Designing a helical minibinder against L-ornithine N(alpha)-acyltransferase

A protein surface that mixes aromatic rings, charged side chains and exposed backbone poses a problem of balance: covering its nonpolar parts releases water, but each polar group buried along the way needs a new partner. Such a site on L-ornithine N(alpha)-acyltransferase from Betaproteobacteria was the target of a 92-residue minibinder. All structures and effects described here were predicted by computer, and none was confirmed by experiment.

Target sequence: MQEQIRQLNSRVRDTPGYRLDFACGEEEIREVQRLRYQVFAAELGARSSCRIPGHDSDLYDHYCEHLVVRAGTSQGIVGACRVLSPGAARQVGAYNAEGEFDLSSLENLRPQMIEVGRSCIHPDHSSDAVVTLLWAALAEYMVSRGCEHLIGCASIGMADGGHNAANLFQQLSPAQIAPIGFRVHPFDRLPYERLGNGAPVLMPPGIKSYLRAGAWVCSDLARNPGFNTAHMLLHLPLSRFNTGYALPSDQRRTEWRWT

Starting binder sequence: MSRRDRAQLAILERLLIADAKRQNPDRGISRREERRLKRFARRIFEEGYEEVEEEEEEAESEEAESSRDEPSADERLARLVREFFRFFRGRR

The predicted pose of the binder on its target:
């Protein structure tokens, strides 16, 4: 696994037009927060009573490392996610997901578990290249820090009353659902059994990328009434990471092995 | 209080305490200040976010007239509360 992840990062390092980095210092973190505001917090930004207009900020930001993708021409940040390390999670005393999910089944994983959140991509740069750079960097981060597990929360809109979220969850294959010993429970469960209507599902890009990376859905759907969204927790053991993520489709079938 | 509210209250308490310690890296914070932060977090869940936010906005306006660039402790707490509720949106 470790050598395969190094090979992946070697291949993606030369992605034309994009450069991977860590945001360092207050100004670069402000850049990340501006991108997040543009992508996420426009609805919440209407309350703009915060001191720094145009910025999506979160208390966890000070305890996270921020992976960024910069456009080569403008050098602006066009993709980002944040990583809460096991040590930082211990320092705060909680993962962000513990506000929505009971993580007791994952207790033994905490010393080696990172939490990823606030993943966003500028709409003009929403390509496989940026997503692939971020996943390759996350896998390398996990190897270099001895972290064997990644969790992240993904959201699905509920403007339709939750039918798409329920249909999506019900169409997950058994291979996409975590084993019973890794399952966690939302505090405020969406009763998806009664919301499915059999309609075709539009898979949100964020959930699709988690599943492509090798993650399991490890929770039932949680309600988030404030954003009017349903949330699910994704769990990616490093041993399951798809090191063929960066390869073109044809090359993935012929050149990549899981050994 | 629901299991969700208890879990979120615990996170808010931990985040407020952690932020206060970050602002005071050499000494940390006293037990009295810890208790104050926990009471503030609990008040939010008992009295409602909007009522607490309204009080903090009035205080911020009065302090802005003093021409200080650095936010007061109450202004910083108001930002932390707004960020917390924005993320979870779970008020009870």

The binder met the target through helices 1 and 4. Helix 1 ran from the target's Phe187 to its His62 and Tyr63, while helix 4 faced target residues including Arg51, Ser57, Asn96 and Arg118. Each mutant was made from, and compared with, the best design so far.

The first mutant, E50D, shortened a glutamate in binder helix 3 that had no lasting contact with the target. It was computed to be neutral. The aspartate found no partner either, which probably explains the indifference.

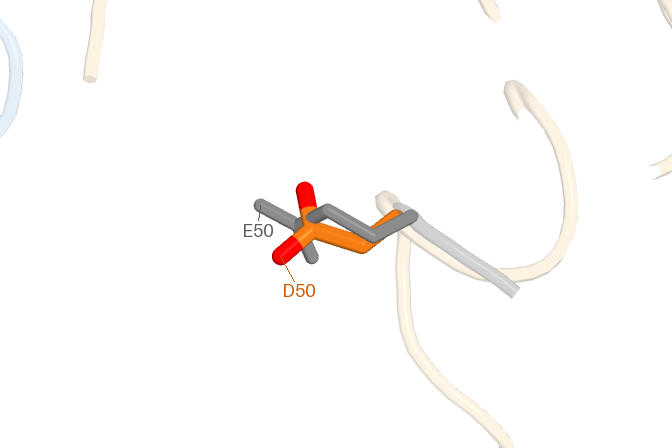
E50D, with the old side chain gray and the new one orange; target residues, blue in the close-ups, are too distant to appear here. Throughout, dashed lines are the polar contacts of just the one model drawn; only those that persist from model to model count as bonds in the text.

A7D placed a carboxylate in helix 1 where alanine had rested against the target's Phe187. This replacement was computed to be strongly unfavorable. No reliable bound arrangement emerged, plausibly because a charge pressed against an aromatic ring loses water without compensation.

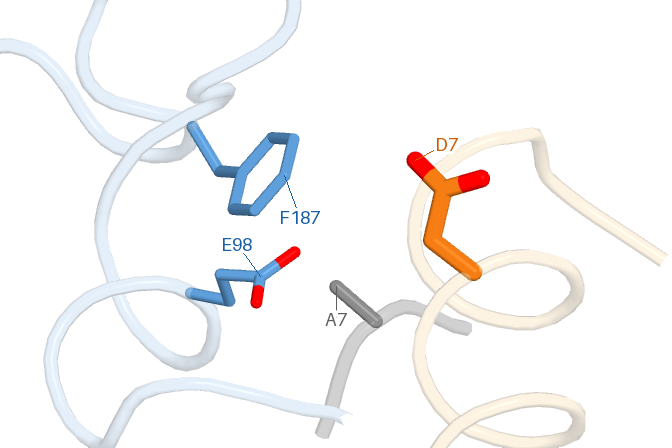
A7D with target residues Glu98 and Phe187.

R4N+R86Y changed the binder's Arg4, which lay against target Phe187, and Arg86 in helix 4, which only grazed target Cys50 and Phe227. The pair was computed to be about neutral and was not kept. Asn4 made only glancing contacts, whereas Tyr86 hydrogen-bonded to target Arg47 and touched Phe227. Elsewhere, binder Glu83 lost its hydrogen bond to target Ser57. Gains and losses may have canceled.

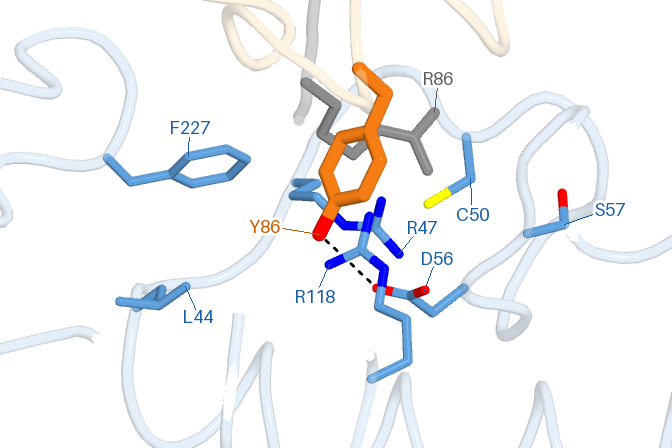
R86Y with target residues including Arg47, Cys50 and Phe227.

In R22Y, tyrosine replaced a helix 1 arginine that leaned on the target's His62. The change was computed to be unfavorable. The binder could not be placed with confidence, so no new contacts were available to explain the result.

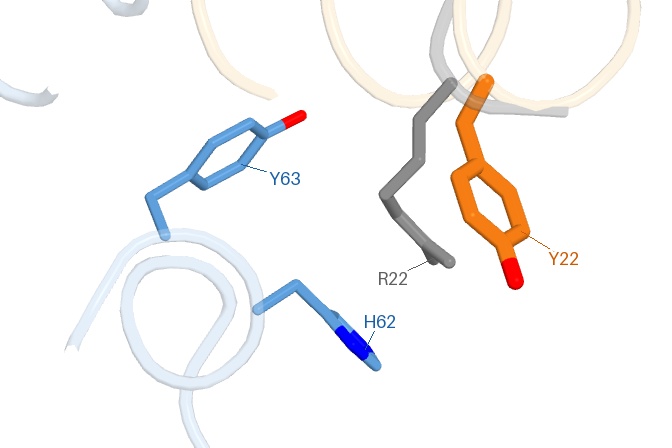
R22Y laid onto the earlier design's pose, with target His62 and Tyr63.

R3W+R14V altered two helix 1 arginines. Arg3 had formed a salt bridge with target Asp102 and touched Phe187, while Arg14 had hydrogen-bonded to the backbone of target Gly93. Together the replacements were computed to be strongly unfavorable, and the binder's placement became uncertain. Neither new side chain could reproduce the old polar interaction, but the blame could not be divided between them.

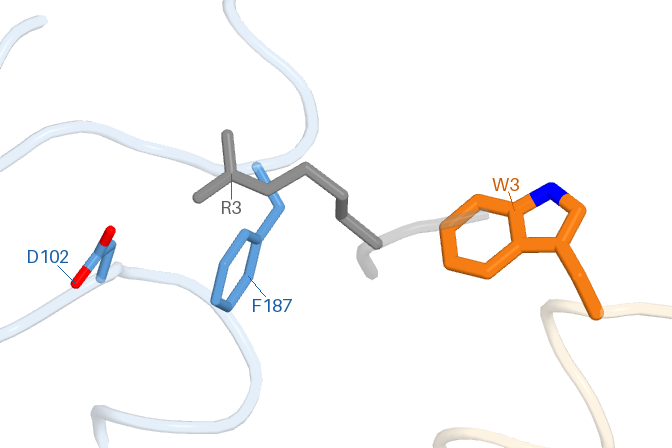
R3W laid onto the earlier design's pose, with target Asp102 and Phe187.

R14T changed binder Arg14, the partner of target Gly93, on its own. It was computed to be unfavorable and gave no dependable complex. Threonine can donate a hydrogen bond, but it was probably too short to reach that backbone.

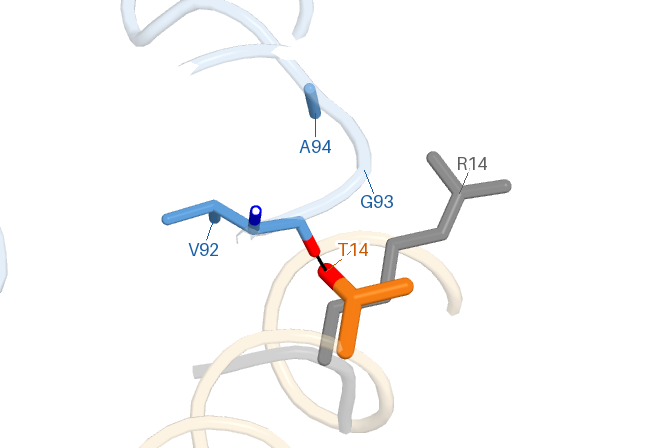
R14T with target Val92, Gly93 and Ala94.

R22H put an imidazole where binder Arg22 met target His62. This was computed to be unfavorable. His22 touched and hydrogen-bonded to His62, but a backbone hydrogen bond between binder Asp19 and target Tyr63 disappeared. Taken with the tyrosine result, this suggested that a flexible arginine fitted here better than a rigid ring.

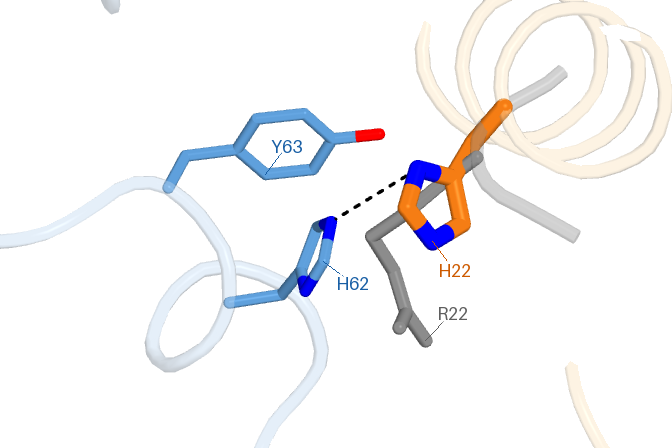
R22H with target His62 and Tyr63.

R14D reversed the charge of the binder side chain that bonded to target Gly93. The reversal was computed to be strongly unfavorable, leaving no trustworthy bound position. Aspartate is short and normally cannot donate a hydrogen bond, so it likely made a poor partner for a backbone carbonyl.

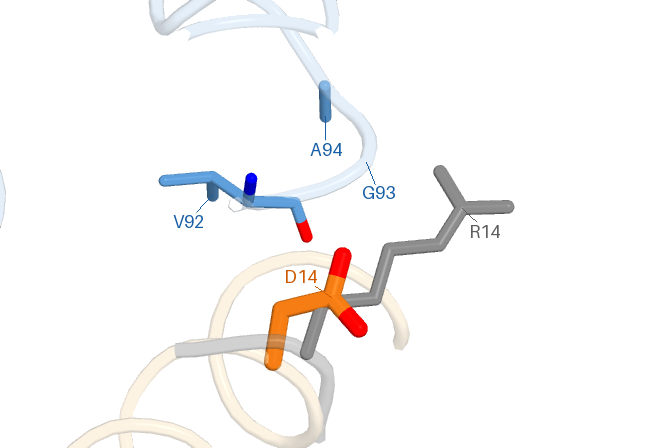
R14D laid onto the earlier design's pose, with target Val92, Gly93 and Ala94.

A7Y introduced a large ring where binder Ala7 touched target Phe187. The mutant was computed to be strongly unfavorable, and its docking was unresolved. Aromatic rings can stack, but the results for both tyrosine and aspartate suggested room for little more than a methyl group.

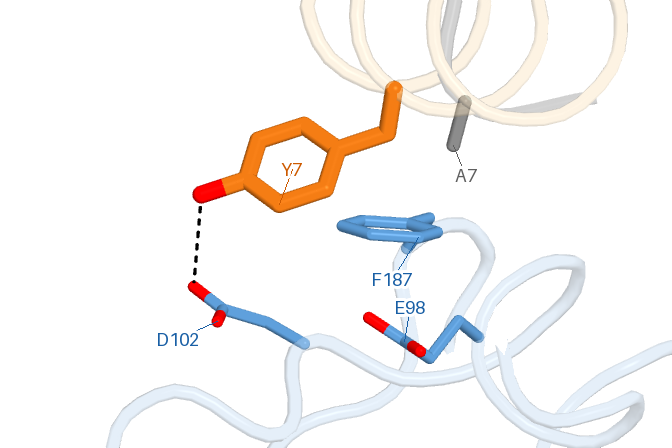
A7Y with target Glu98, Asp102 and Phe187.

With R14L, a nonpolar side chain replaced the binder arginine at target Gly93. The effect was computed to be strongly unfavorable, with no well-defined complex. Threonine, aspartate and leucine all lack arginine's long reach and charged donor group, which likely accounted for their shared direction.

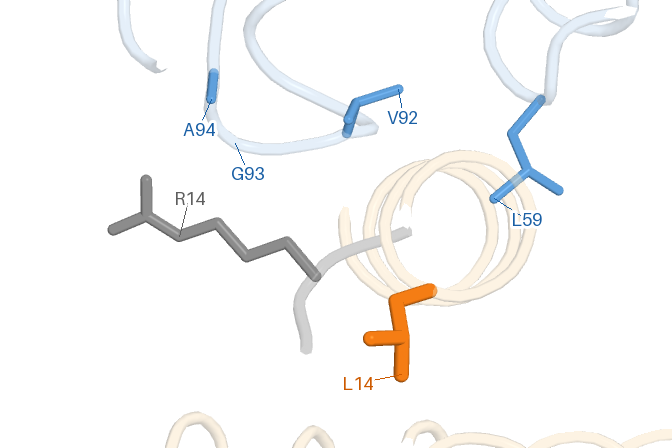
R14L laid onto the earlier design's pose, with target Leu59, Val92, Gly93 and Ala94.

F88Y, still made on the starting sequence, added a hydroxyl to a helix 4 ring that sat against target Gly99. It was computed to be favorable and became the best design so far. Tyr88 hydrogen-bonded to target Asn96. In addition, binder Ile11 reached target Tyr60, and binder Glu83 bonded to the backbone of target Arg51. The hydroxyl apparently supplied a polar partner without sacrificing the ring's bulk.

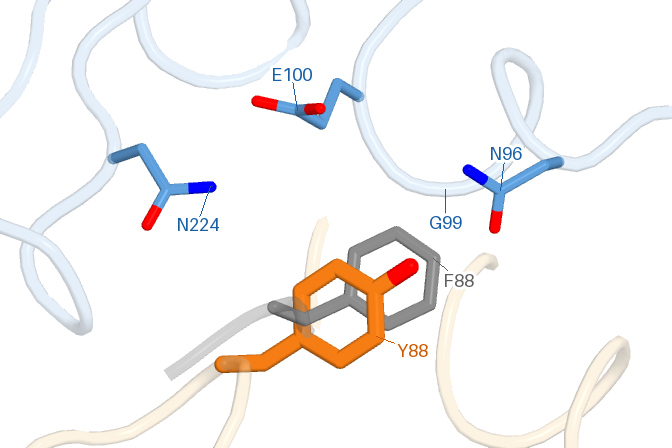
F88Y with target Asn96, Gly99, Glu100 and Asn224.

I11L+R79D was built on that design, in which Ile11 of helix 1 touched target Tyr60, Ala94 and Glu98, and Arg79 of helix 4 had no consistent partner. Computed to be favorable, the pair was carried forward. Leu11 kept only the Tyr60 contact, and Asp79 settled against target Arg51. Binder Arg4 gained contact with target Asp188, while binder Glu83 lost its bond to the Arg51 backbone. An acid plausibly suited Arg51 better than another arginine did, although neither replacement was tested alone.

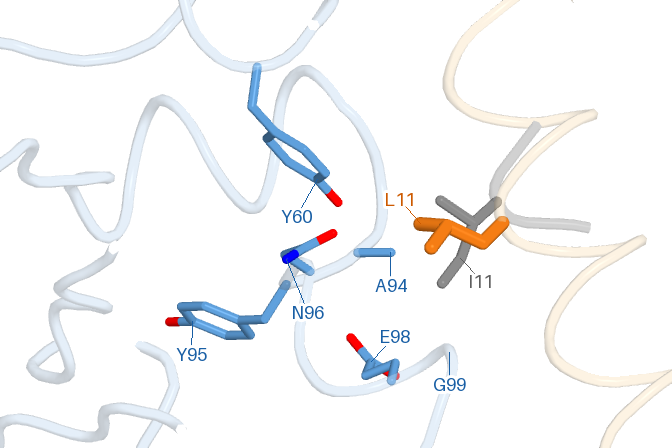
I11L with target residues including Tyr60, Ala94 and Glu98.

E83R reversed a helix 4 charge. Glu83 had formed a salt bridge with target Arg51, hydrogen-bonded to Ser57 and touched Asp58. The replacement was computed to be unfavorable and was dropped. Arg83 bonded to the Ser57 backbone, but the salt bridge was gone and the binder shifted, separating its Leu11 from target Tyr60 and its Leu15 from target Val92. Repulsion from Arg51 may have driven that movement.

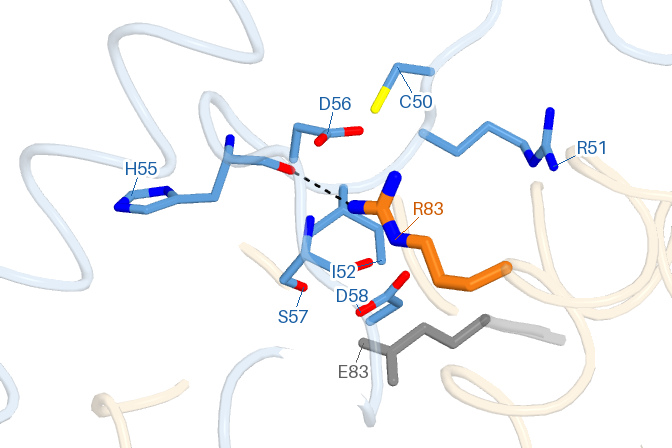
E83R with target residues including Arg51, Ser57 and Asp58.

F87Q exchanged a helix 4 ring lying against target Arg118 for an amide. This mutant was computed to be favorable and became the best design so far. Gln87 hydrogen-bonded to the target's Asp56, Arg118 and Ser57 backbone, and touched Asp58. An amide both donates and accepts hydrogen bonds, which probably suited this polar cluster enough to outweigh lost packing between helix 1 and target Val92 and Tyr63.

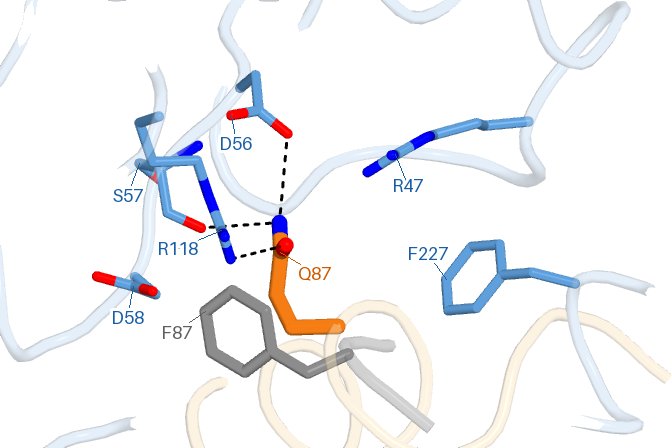
F87Q with target residues including Asp56, Ser57, Asp58 and Arg118.

E56R reversed the charge of binder Glu56, a helix 3 residue with no regular target contact. It was computed to make essentially no difference and was not retained. The arginine also went unpartnered, presumably too far from the interface to matter.

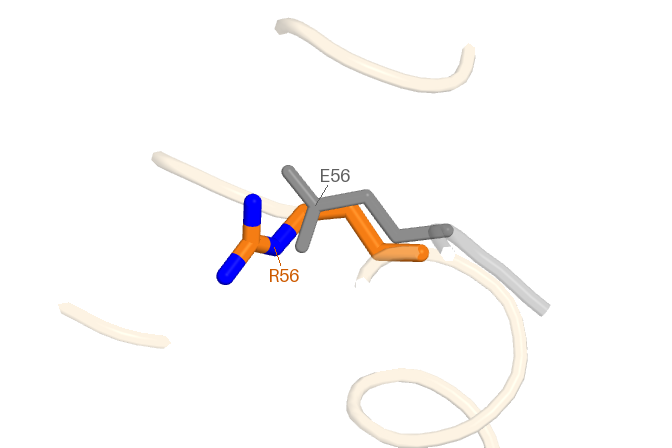
E56R, with no target residue near enough to be drawn.

The best design overall carried I11L+R79D+F87Q+F88Y. It was computed to be far more favorable than the start, and its interface was predicted with confidence.

Final binder sequence: MSRRDRAQLALLERLLIADAKRQNPDRGISRREERRLKRFARRIFEEGYEEVEEEEEEAESEEAESSRDEPSADERLADLVREFFRQYRGRR

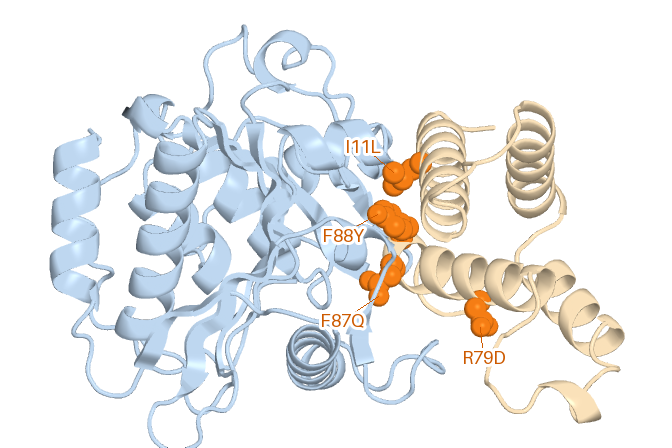
The whole final complex, with the target pale blue, the binder pale orange and side chains that differ from the start as orange spheres.

Along binder helix 1, the predictions favored a small alanine at position 7 against target Phe187, arginine at 14 for the Gly93 backbone, and arginine at 22 beside His62. Binder Leu11 and Leu15 covered the target's Leu59 and Tyr60 patch, and binder Gln8 bonded to the Gly99 backbone, though none of these three was tested in isolation.

Along helix 4, the predictions favored matched polar groups: glutamate at 83 for target Arg51 and Ser57, possibly aspartate at 79 beside it, glutamine at 87 for target Asp56 and Arg118, and tyrosine at 88 for target Asn96. They argued against bulk or negative charge at binder position 7, shorter side chains at 14, rings at 22 and positive charge at 83, and were indifferent to the replacements tried in helix 3.